# Reading substitutions in a nanobody against glucose 1-dehydrogenase

The surface covered by this nanobody lies on glucose 1-dehydrogenase from Pseudomonadota. It consists mostly of loops, including a stretch near the N-terminus, together with the ends of neighbouring helices and strands. The nanobody meets it with its three CDR loops and part of its framework.

Target sequence: MADLFDLSGRHVLVTGASSGLGRHFAGTLARAGARLSLCARRADALAETVARIAEAGGQAHAVVMDVTDAASIERALDAAETRFGPVQVLVNNAGVTATKPALDLTEADWDGVLDTNLKGVWLVAQAAGQRMVRHGTGGSIVNIASILGLRVTGGLAPYAASKAGVVQLTKSLALEWARHRIRVNALAPGYIKTELNDAFFESEAGKALIKRVPQRRLGEAAELDGPLLLLASDAGAYMTGSVVAVDGGHLVSGL

Starting nanobody: QVQLQESGGGLEQAGDSLRLSCAASGLTFSLEYMGWFRQAPGKEREFVAYINWNGDRTYYTNSVKGRFTISRDNAKNTVYLQMNSLKPEDTAVYYCARIPVLGRPVPRGQYGYWGQGTQVTVSS

The predicted pose of the binder on its target:
């Protein structure tokens, strides 16, 4: 049973690994045995996570990557390959948001979200996929979407649009890359407790949102571990083009 | 139990050649990508080269392209690294390892294994 989810010796690259879910995923993947290239815009933001993984007997290194810059992505993949050889799993987690009524959004607000959350996902997936093809090793790409790619709430239009784009991009790449033994799937979290969203969920609006989740609570980051490992490992060998919601039922809740 | 035993290291002068061997047991060798890694003094272990299960695909890190050749003999469960035109910066302990390929289940405890390594020292 554990062998299905085992990532021992596999090289996993994680974008947006400096905080939030990305930091959590790094720990999960390391405990599953992966060798990790952890990417963020600043390498110093990853130092504590790398040290904690090393203390636990795992292997990780920090890699500078700007997901909006194709040259930066190529340099980051070169550094990753120099350290651990071919990248076999990509977790596309980098993302940003802009909470603002749609009538008040500027073009810069829109571009800031779309360039990171959609274009960045595509740029990193394409660069990694090209290398997986050249190496002949196959691969798994896990795009971190959101249930907001499948339903909506107010004040998050560019975020929701970007995550809907990630859902369709996932299916498109899965279709095209199956012949190369590259699986492409999306994990679609609902509202998960992180250090980045604590203040919102203490507000009246946040508390009201929690009441609409069928399970009546936020998810914990650890509750994404099983689905992440399913998609990243050979446990998901026949899954490509899937969008796996982990949301306490929120996606299917009543209107 | 997987066992990987590297041999063939030694002291060489710049420009010389050396051939490393890695004998493998406890795995189905003909189904595995195999690779070489190296660790220079004071540095992290780094990737050098891999070869696929039948030898028709190889890959080399940029610093060794054109100088090193990886090969394998599946009848002897052995992978080789032919190192030509050696440079002082090639000085390291060389390790062989299995390179995982997705879609090929591996029994528990058979990933991530390293041999003891073999020392290569290149003087100027």
């Amino acid at each position: 049973m554990a062998d299905l989810f085992d990532l021992s010796g596999r090289h996993v690259l994680v974008t947006g690994a400096s905080s939030g879910l990305g930091r959590h995923f790094a720990g999960t993947l390391a405990r599953a045995g992966a060798r990790l290239s952890l990417c963020a815009r600043r390498a110093d933001a990853l130092a504590e996570t790398v040290a904690r993984i090393a203390e636990a007997g795992g292997q990780a290194h920090a890699v500078v990557m700007d997901v909006t810059d194709a040259a930066s992505i190529e340099r980051a993949l070169d550094a990753a390959e120099t350290r651990f050889g071919p990248v076999q799993v990509l977790v596309n987690n980098a993302g940003v948001t802009a909470t603002k009524p749609a009538l008040d959004l500027t073009e810069a607000d829109w571009d800031g979200v779309l360039d990171t959350n959609l274009k960045g996902v595509w740029l990193v997936a394409q660069a990694a996929g090209q290398r997986m093809v050249r190496h002949g090793t196959g691969g798994s790409i896990v795009n971190i979407a959101s249930i907001l790619g499948l339903r909506v709430t107010g004040g998050l239009a560019p975020y929701a649009a970007s995550k809907a784009g990630v859902v369709q991009l996932t299916k498109s790449l899965a279709l095209e890359w199956a012949r190369h033994r590259i699986r492409v799937n999306a994990l679609a979290p609902g509202y998960i407790k992180t250090e980045l969203n604590d203040a919102f969920f203490e507000s009246e609006a946040g508390k009201a949102l929690i009441k609409r989740v069928p399970q009546r609570r936020l998810g914990e980051a650890a509750e994404l571990d099983g689905p992440l490992l399913l998609l990243a490992s050979d446990a998901g060998a026949y899954m490509t083009g899937s969008v796996v919601a982990v949301d306490g039922g929120h996606l299917v809740s009543g209107l | 139990q997987v066992q990987l035993q590297e041999s063939g290291g030694g002291l060489e002068q710049a420009g010389d050649s050396l051939r490393l061997s890695c004998a493998a047991s406890g795995l189905t060798f003909s189904l595995e990508y195999m690779g070489w890694f190296r660790q220079a003094p004071g540095k992290e272990r780094e990737f050098v080269a891999y070869i696929n299960w039948n030898g028709d695909r190889t890959y080399y890190t940029n610093s060794v392209k054109g100088r090193f050749t990886i090969s394998r003999d599946n009848a002897k469960n052995t992978v080789y690294l032919q190192m030509n035109s050696l440079k002082p910066e090639d000085t390291a302990v060389y390790y062989c390892a299995r390179i995982p390929v997705l879609g090929r289940p591996v029994p528990r405890g058979q990933y991530g294994y390293w041999g003891q390594g073999t020392q290569v020292t290149v003087s100027s």

Residues are numbered sequentially along each chain, not by an antibody scheme. All structures and effects here come from computational prediction, and none has been measured. Each mutant is compared with the parent, the best design up to that point.

## 1. Tyr111Leu

Tyr111Leu, in CDR3, is expected to enhance affinity. The tyrosine rests against the target's Ser8, whereas leucine reaches both Ser8 and Asp6, and framework Phe47 gains a backbone hydrogen bond with the target's Arg83. The smaller side chain may fit this N-terminal loop more closely. This mutant becomes the parent.

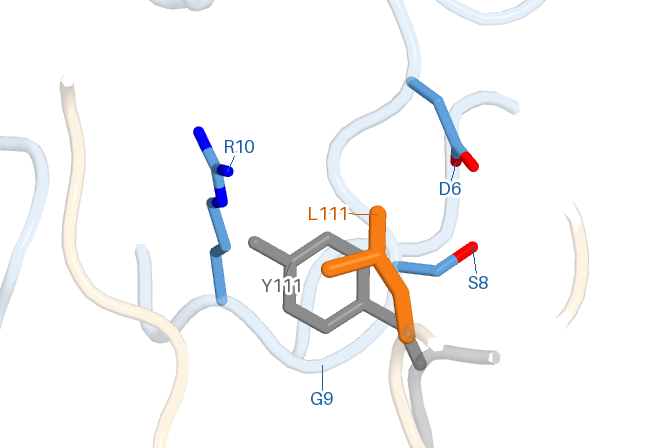
Tyr111Leu beside target Asp6, Ser8, Gly9 and Arg10, with the old side chain gray, the new one orange and target residues blue. Dashes in these pictures mark polar contacts in a single prediction; some don't hold up in repeat predictions, and the text doesn't count them.

## 2. Arg57Thr

Arg57Thr, in CDR2, is predicted to be strongly deleterious. Arginine hydrogen-bonds to the backbone of the target's Arg134 and lies against His135. Threonine has less reach, but the mutant cannot be placed reliably on the target, so the cause is uncertain. The parent stays.

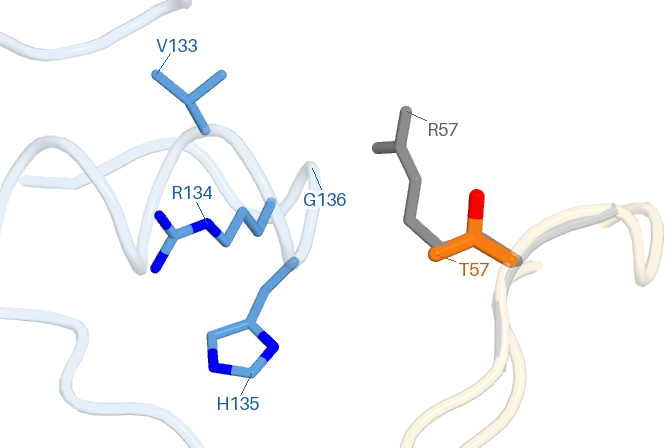
Arg57Thr, overlaid on the parent's pose, near target Val133 to Gly136.

## 3. Pro100Leu/Val101Ala

Pro100Leu/Val101Ala is expected to reduce affinity sharply and is dropped. In the parent's CDR3, Pro100 sits against the target's Gly9 and Arg10 and makes a backbone hydrogen bond to Gln88, while Val101 touches Thr137. No dependable binding mode emerges for the mutant. Losing proline's rigidity or valine's bulk could be responsible.

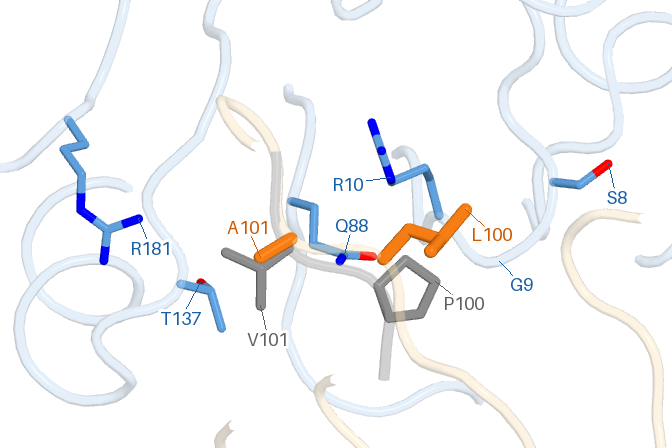
Pro100Leu/Val101Ala with target Gly9, Arg10, Gln88 and Thr137.

## 4. Leu102Asp/Arg108Tyr

For Leu102Asp/Arg108Tyr, both in CDR3, the predicted effect is highly deleterious. Leu102 nestles against the target's Arg10, Gly139 and Ser140, and Arg108 forms a salt bridge with Asp3. The mutant puts a charge where a nonpolar side chain packed and removes the salt bridge. Either could explain its uncertain placement, and neither substitution is kept.

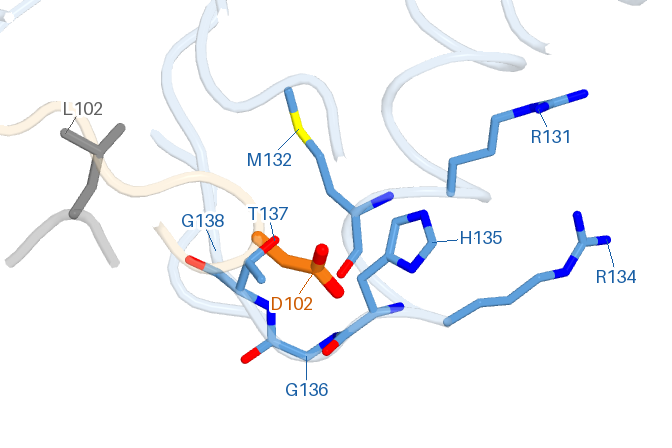
Leu102Asp, overlaid on the parent's pose, near target Arg131, Met132 and Arg134 to Gly138.

## 5. Val101Leu/Gly112Glu

Val101Leu/Gly112Glu is predicted to be beneficial and becomes the parent. Leu101 keeps valine's contact with the target's Thr137, adds Gln88 and makes a backbone hydrogen bond to Arg10. Later in CDR3, where glycine only grazed the target, Glu112 lies along Ser8 and Gly9 and hydrogen-bonds to the Gly9 backbone. The backbone bond to Gln88 also shifts from nanobody Pro100 to Leu102. Both substitutions add contacts, so the credit cannot be divided.

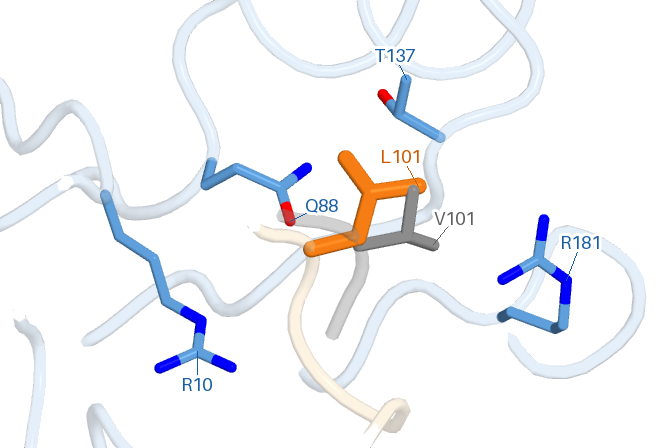
Val101Leu with target Arg10, Gln88, Thr137 and Arg181.

## 6. Pro100Asp/Leu101Asn

A large reduction in affinity is expected from Pro100Asp/Leu101Asn. The parent's nonpolar pair covers the target's Gly9, Arg10, Gln88 and Thr137, while the polar replacements yield no convincing complex. Aspartate might seem a good partner for Arg10, but this patch appears to prefer close nonpolar packing. The parent is retained.

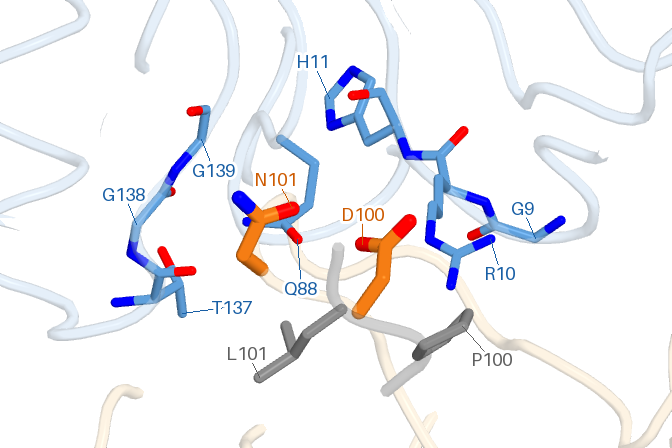
Pro100Asp/Leu101Asn, overlaid on the parent's pose, near target Gly9, Arg10, Gln88 and Thr137.

## 7. Tyr50Thr/Gly103Lys

Tyr50Thr/Gly103Lys is predicted to be severely deleterious and is discarded. Tyr50 of CDR2 leans on the target's Pro86 and His135 and hydrogen-bonds to the histidine, while Gly103 of CDR3 makes a backbone bond to Asp234. The mutant's position on the target is unresolved. Threonine probably cannot span the space the ring filled, and lysine may crowd the loop.

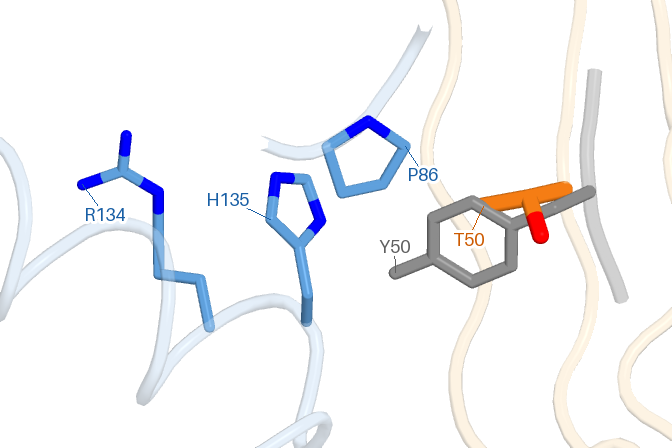
Tyr50Thr beside target Pro86, Arg134 and His135.

## 8. Pro100Phe

Pro100Phe is expected to reduce affinity greatly. Phenylalanine still touches the target's Gly9 and Arg10, but the neighbouring Leu101 and Leu102 both lose their contacts with Gln88. This suggests that proline shapes CDR3 for its neighbours, which also fits the earlier leucine and aspartate mutants. Proline stays.

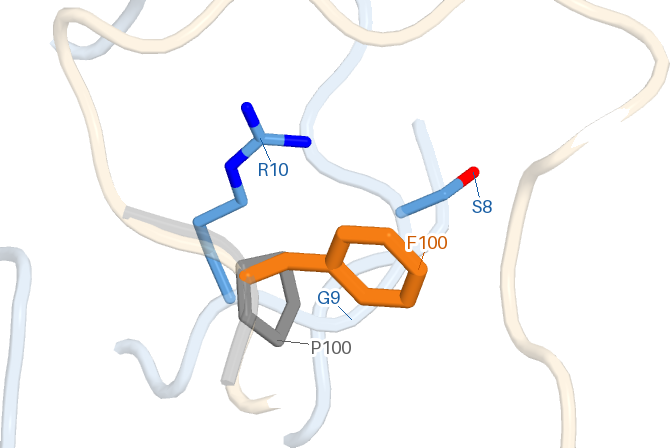
Pro100Phe against target Ser8, Gly9 and Arg10.

## 9. Tyr33Gly

Tyr33Gly, in CDR1, is predicted to be deleterious. The tyrosine hydrogen-bonds to the backbone of the target's His135 and Gly136 and rests on Thr137; glycine makes no lasting contact. Nanobody Tyr50 picks up Thr137 but gives up its hydrogen bond to His135, which apparently leaves the loss uncompensated. The parent is unchanged.

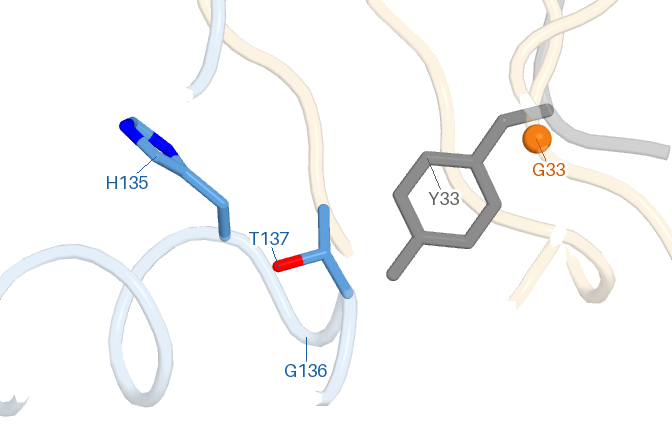
Tyr33Gly next to target His135, Gly136 and Thr137.

## 10. Arg57Ile/Leu101Val/Leu102Met/Gly109Ser

The combination Arg57Ile/Leu101Val/Leu102Met/Gly109Ser is expected to enhance affinity, and all four substitutions carry forward. Like leucine, Met102 touches the target's Arg10 and Gly139. It trades Ser140 and Ser233 for packing on Gln88 and Gly138, and its backbone now bonds to Thr137 and Arg181. Nearby, nanobody Ile99 reaches Pro86 and Pro100 recovers its bond to Gln88, although Arg98 comes close to the like-charged Arg10.

Val101 retains only Thr137, and position 109 stays clear of the target. Ile57 merely brushes Arg134 and His135, so arginine's contacts are dispensable here, and their loss alone is a poor explanation for the threonine result.

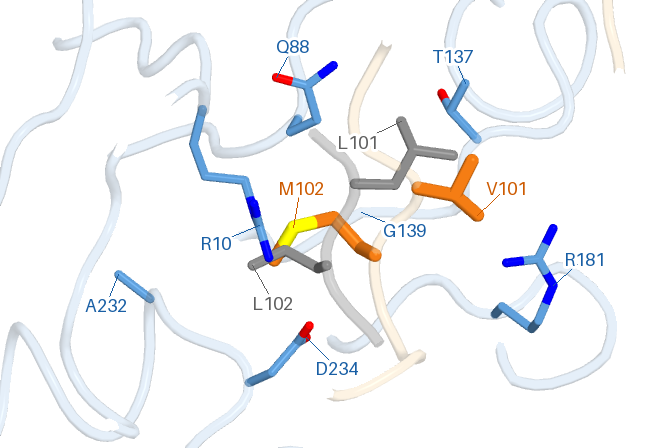
Leu101Val/Leu102Met among target Arg10, Gln88, Thr137, Gly139, Arg181 and Asp234.

## 11. Leu31Asn/Met102Gly/Ser109Gly/Leu111Ser

Leu31Asn/Met102Gly/Ser109Gly/Leu111Ser is predicted to be very deleterious and is set aside. No trustworthy complex is obtained. Leu31 in CDR1 and Ser109 have no stable target contacts to lose, so the likelier causes are removing the well-packed Met102 side chain and shortening Leu111, which touches the target's Asp6.

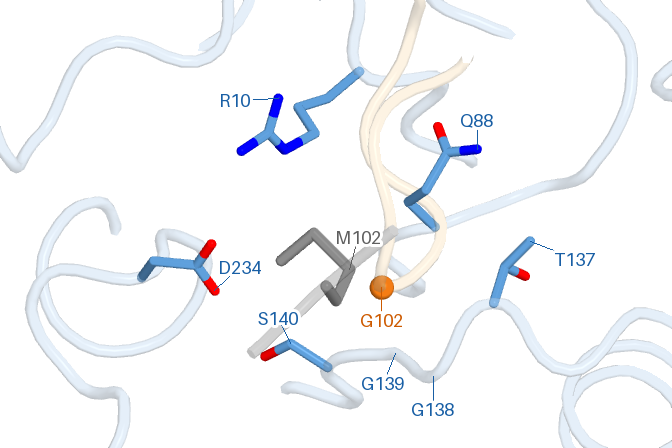
Met102Gly, overlaid on the parent's pose, near target Arg10, Gln88 and Thr137 to Ser140.

## 12. Met102Leu

Reverting one position with Met102Leu is expected to reduce affinity substantially. Leucine keeps the backbone bonds to the target's Thr137 and Arg181 and touches Ser140, but it no longer packs on Gln88 or Gly138, and nanobody Ile99 loses Pro86. Methionine's flexible, unbranched chain seems to fit better in this parent. It is retained, and this single reversion supports its part in the gain of mutant 10.

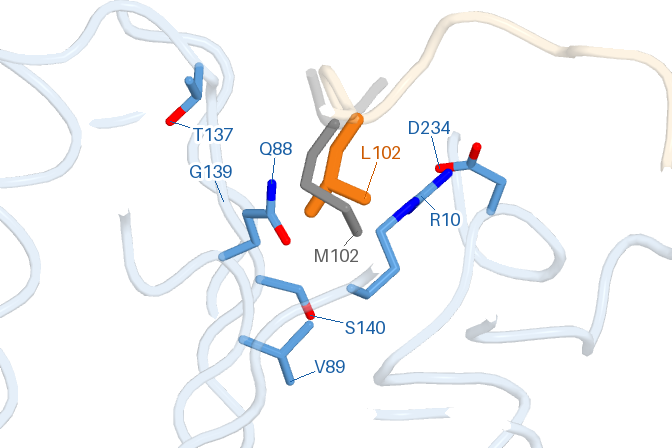
Met102Leu among target Arg10, Gln88, Val89, Thr137, Gly139 and Ser140.

## 13. Leu111Glu/Glu112Asp

With Leu111Glu/Glu112Asp, a steep reduction in affinity is expected. The parent's residues hold the target's Asp6, Ser8 and Gly9, but neither replacement stays in contact. Glu111 may be repelled by Asp6, and Asp112 may be too short to reach the Gly9 backbone. The pair is not adopted.

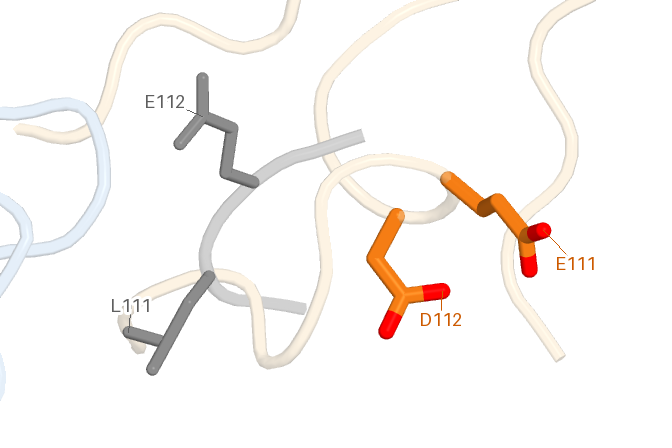
Leu111Glu/Glu112Asp, with the parent overlaid on the mutant's pose and no target residue near enough to draw.

## 14. Ile99Met

Ile99Met, in CDR3, is predicted to be markedly deleterious. Isoleucine packs against the target's Pro86, which methionine hardly reaches, and the adjacent Pro100 loses its packing on Gln88. A few contacts are gained elsewhere, but the stiffer, branched isoleucine may brace the loop better. The parent stands.

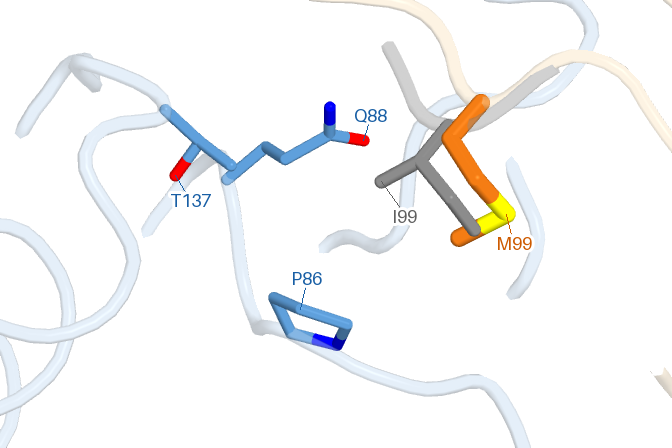
Ile99Met near target Pro86, Gln88 and Thr137.

## What the predictions favor

The best design is mutant 10, which carries Arg57Ile/Leu102Met/Gly109Ser/Tyr111Leu/Gly112Glu relative to the start. It has a confidently modelled interface and is expected to bind far more strongly.

Final nanobody: QVQLQESGGGLEQAGDSLRLSCAASGLTFSLEYMGWFRQAPGKEREFVAYINWNGDITYYTNSVKGRFTISRDNAKNTVYLQMNSLKPEDTAVYYCARIPVMGRPVPRSQLEYWGQGTQVTVSS

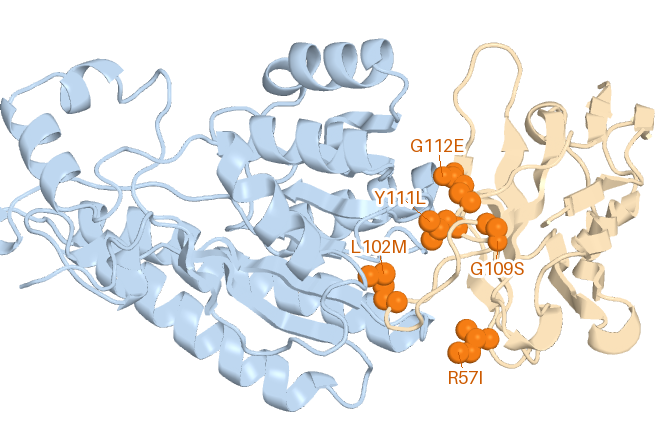
The final complex, with the target pale blue, the nanobody pale orange and side chains that differ from the start as orange spheres.

The predictions favor a closely fitted, nonpolar CDR3 core against the target's Arg10, Pro86, Gln88 and Thr137 to Gly139: branched Ile99, rigid Pro100, valine or leucine at 101, and flexible Met102. Along the target's N-terminal loop, they favor Leu111 and a Glu112 that can hydrogen-bond to Gly9, with Arg108 pairing with Asp3 and Asp6. Tyr33 and Tyr50 supply rings and hydrogen bonds around the target's His135. Framework Phe37, Glu44, Arg45 and Phe47 hold Thr82 to Gly85, and Tyr59 bonds to Glu81, though none of these nanobody positions is varied.

Changes to avoid, by these predictions, are replacing Pro100, shrinking Tyr33 or placing threonine at 57. Polar residues in the CDR3 core, a smaller residue at 50 and an acid at 111 also look unfavorable, although they appear only in combinations. Even swaps between similar nonpolar side chains at 99 and 102 are predicted to be costly, so shape seems to matter as much as hydrophobicity.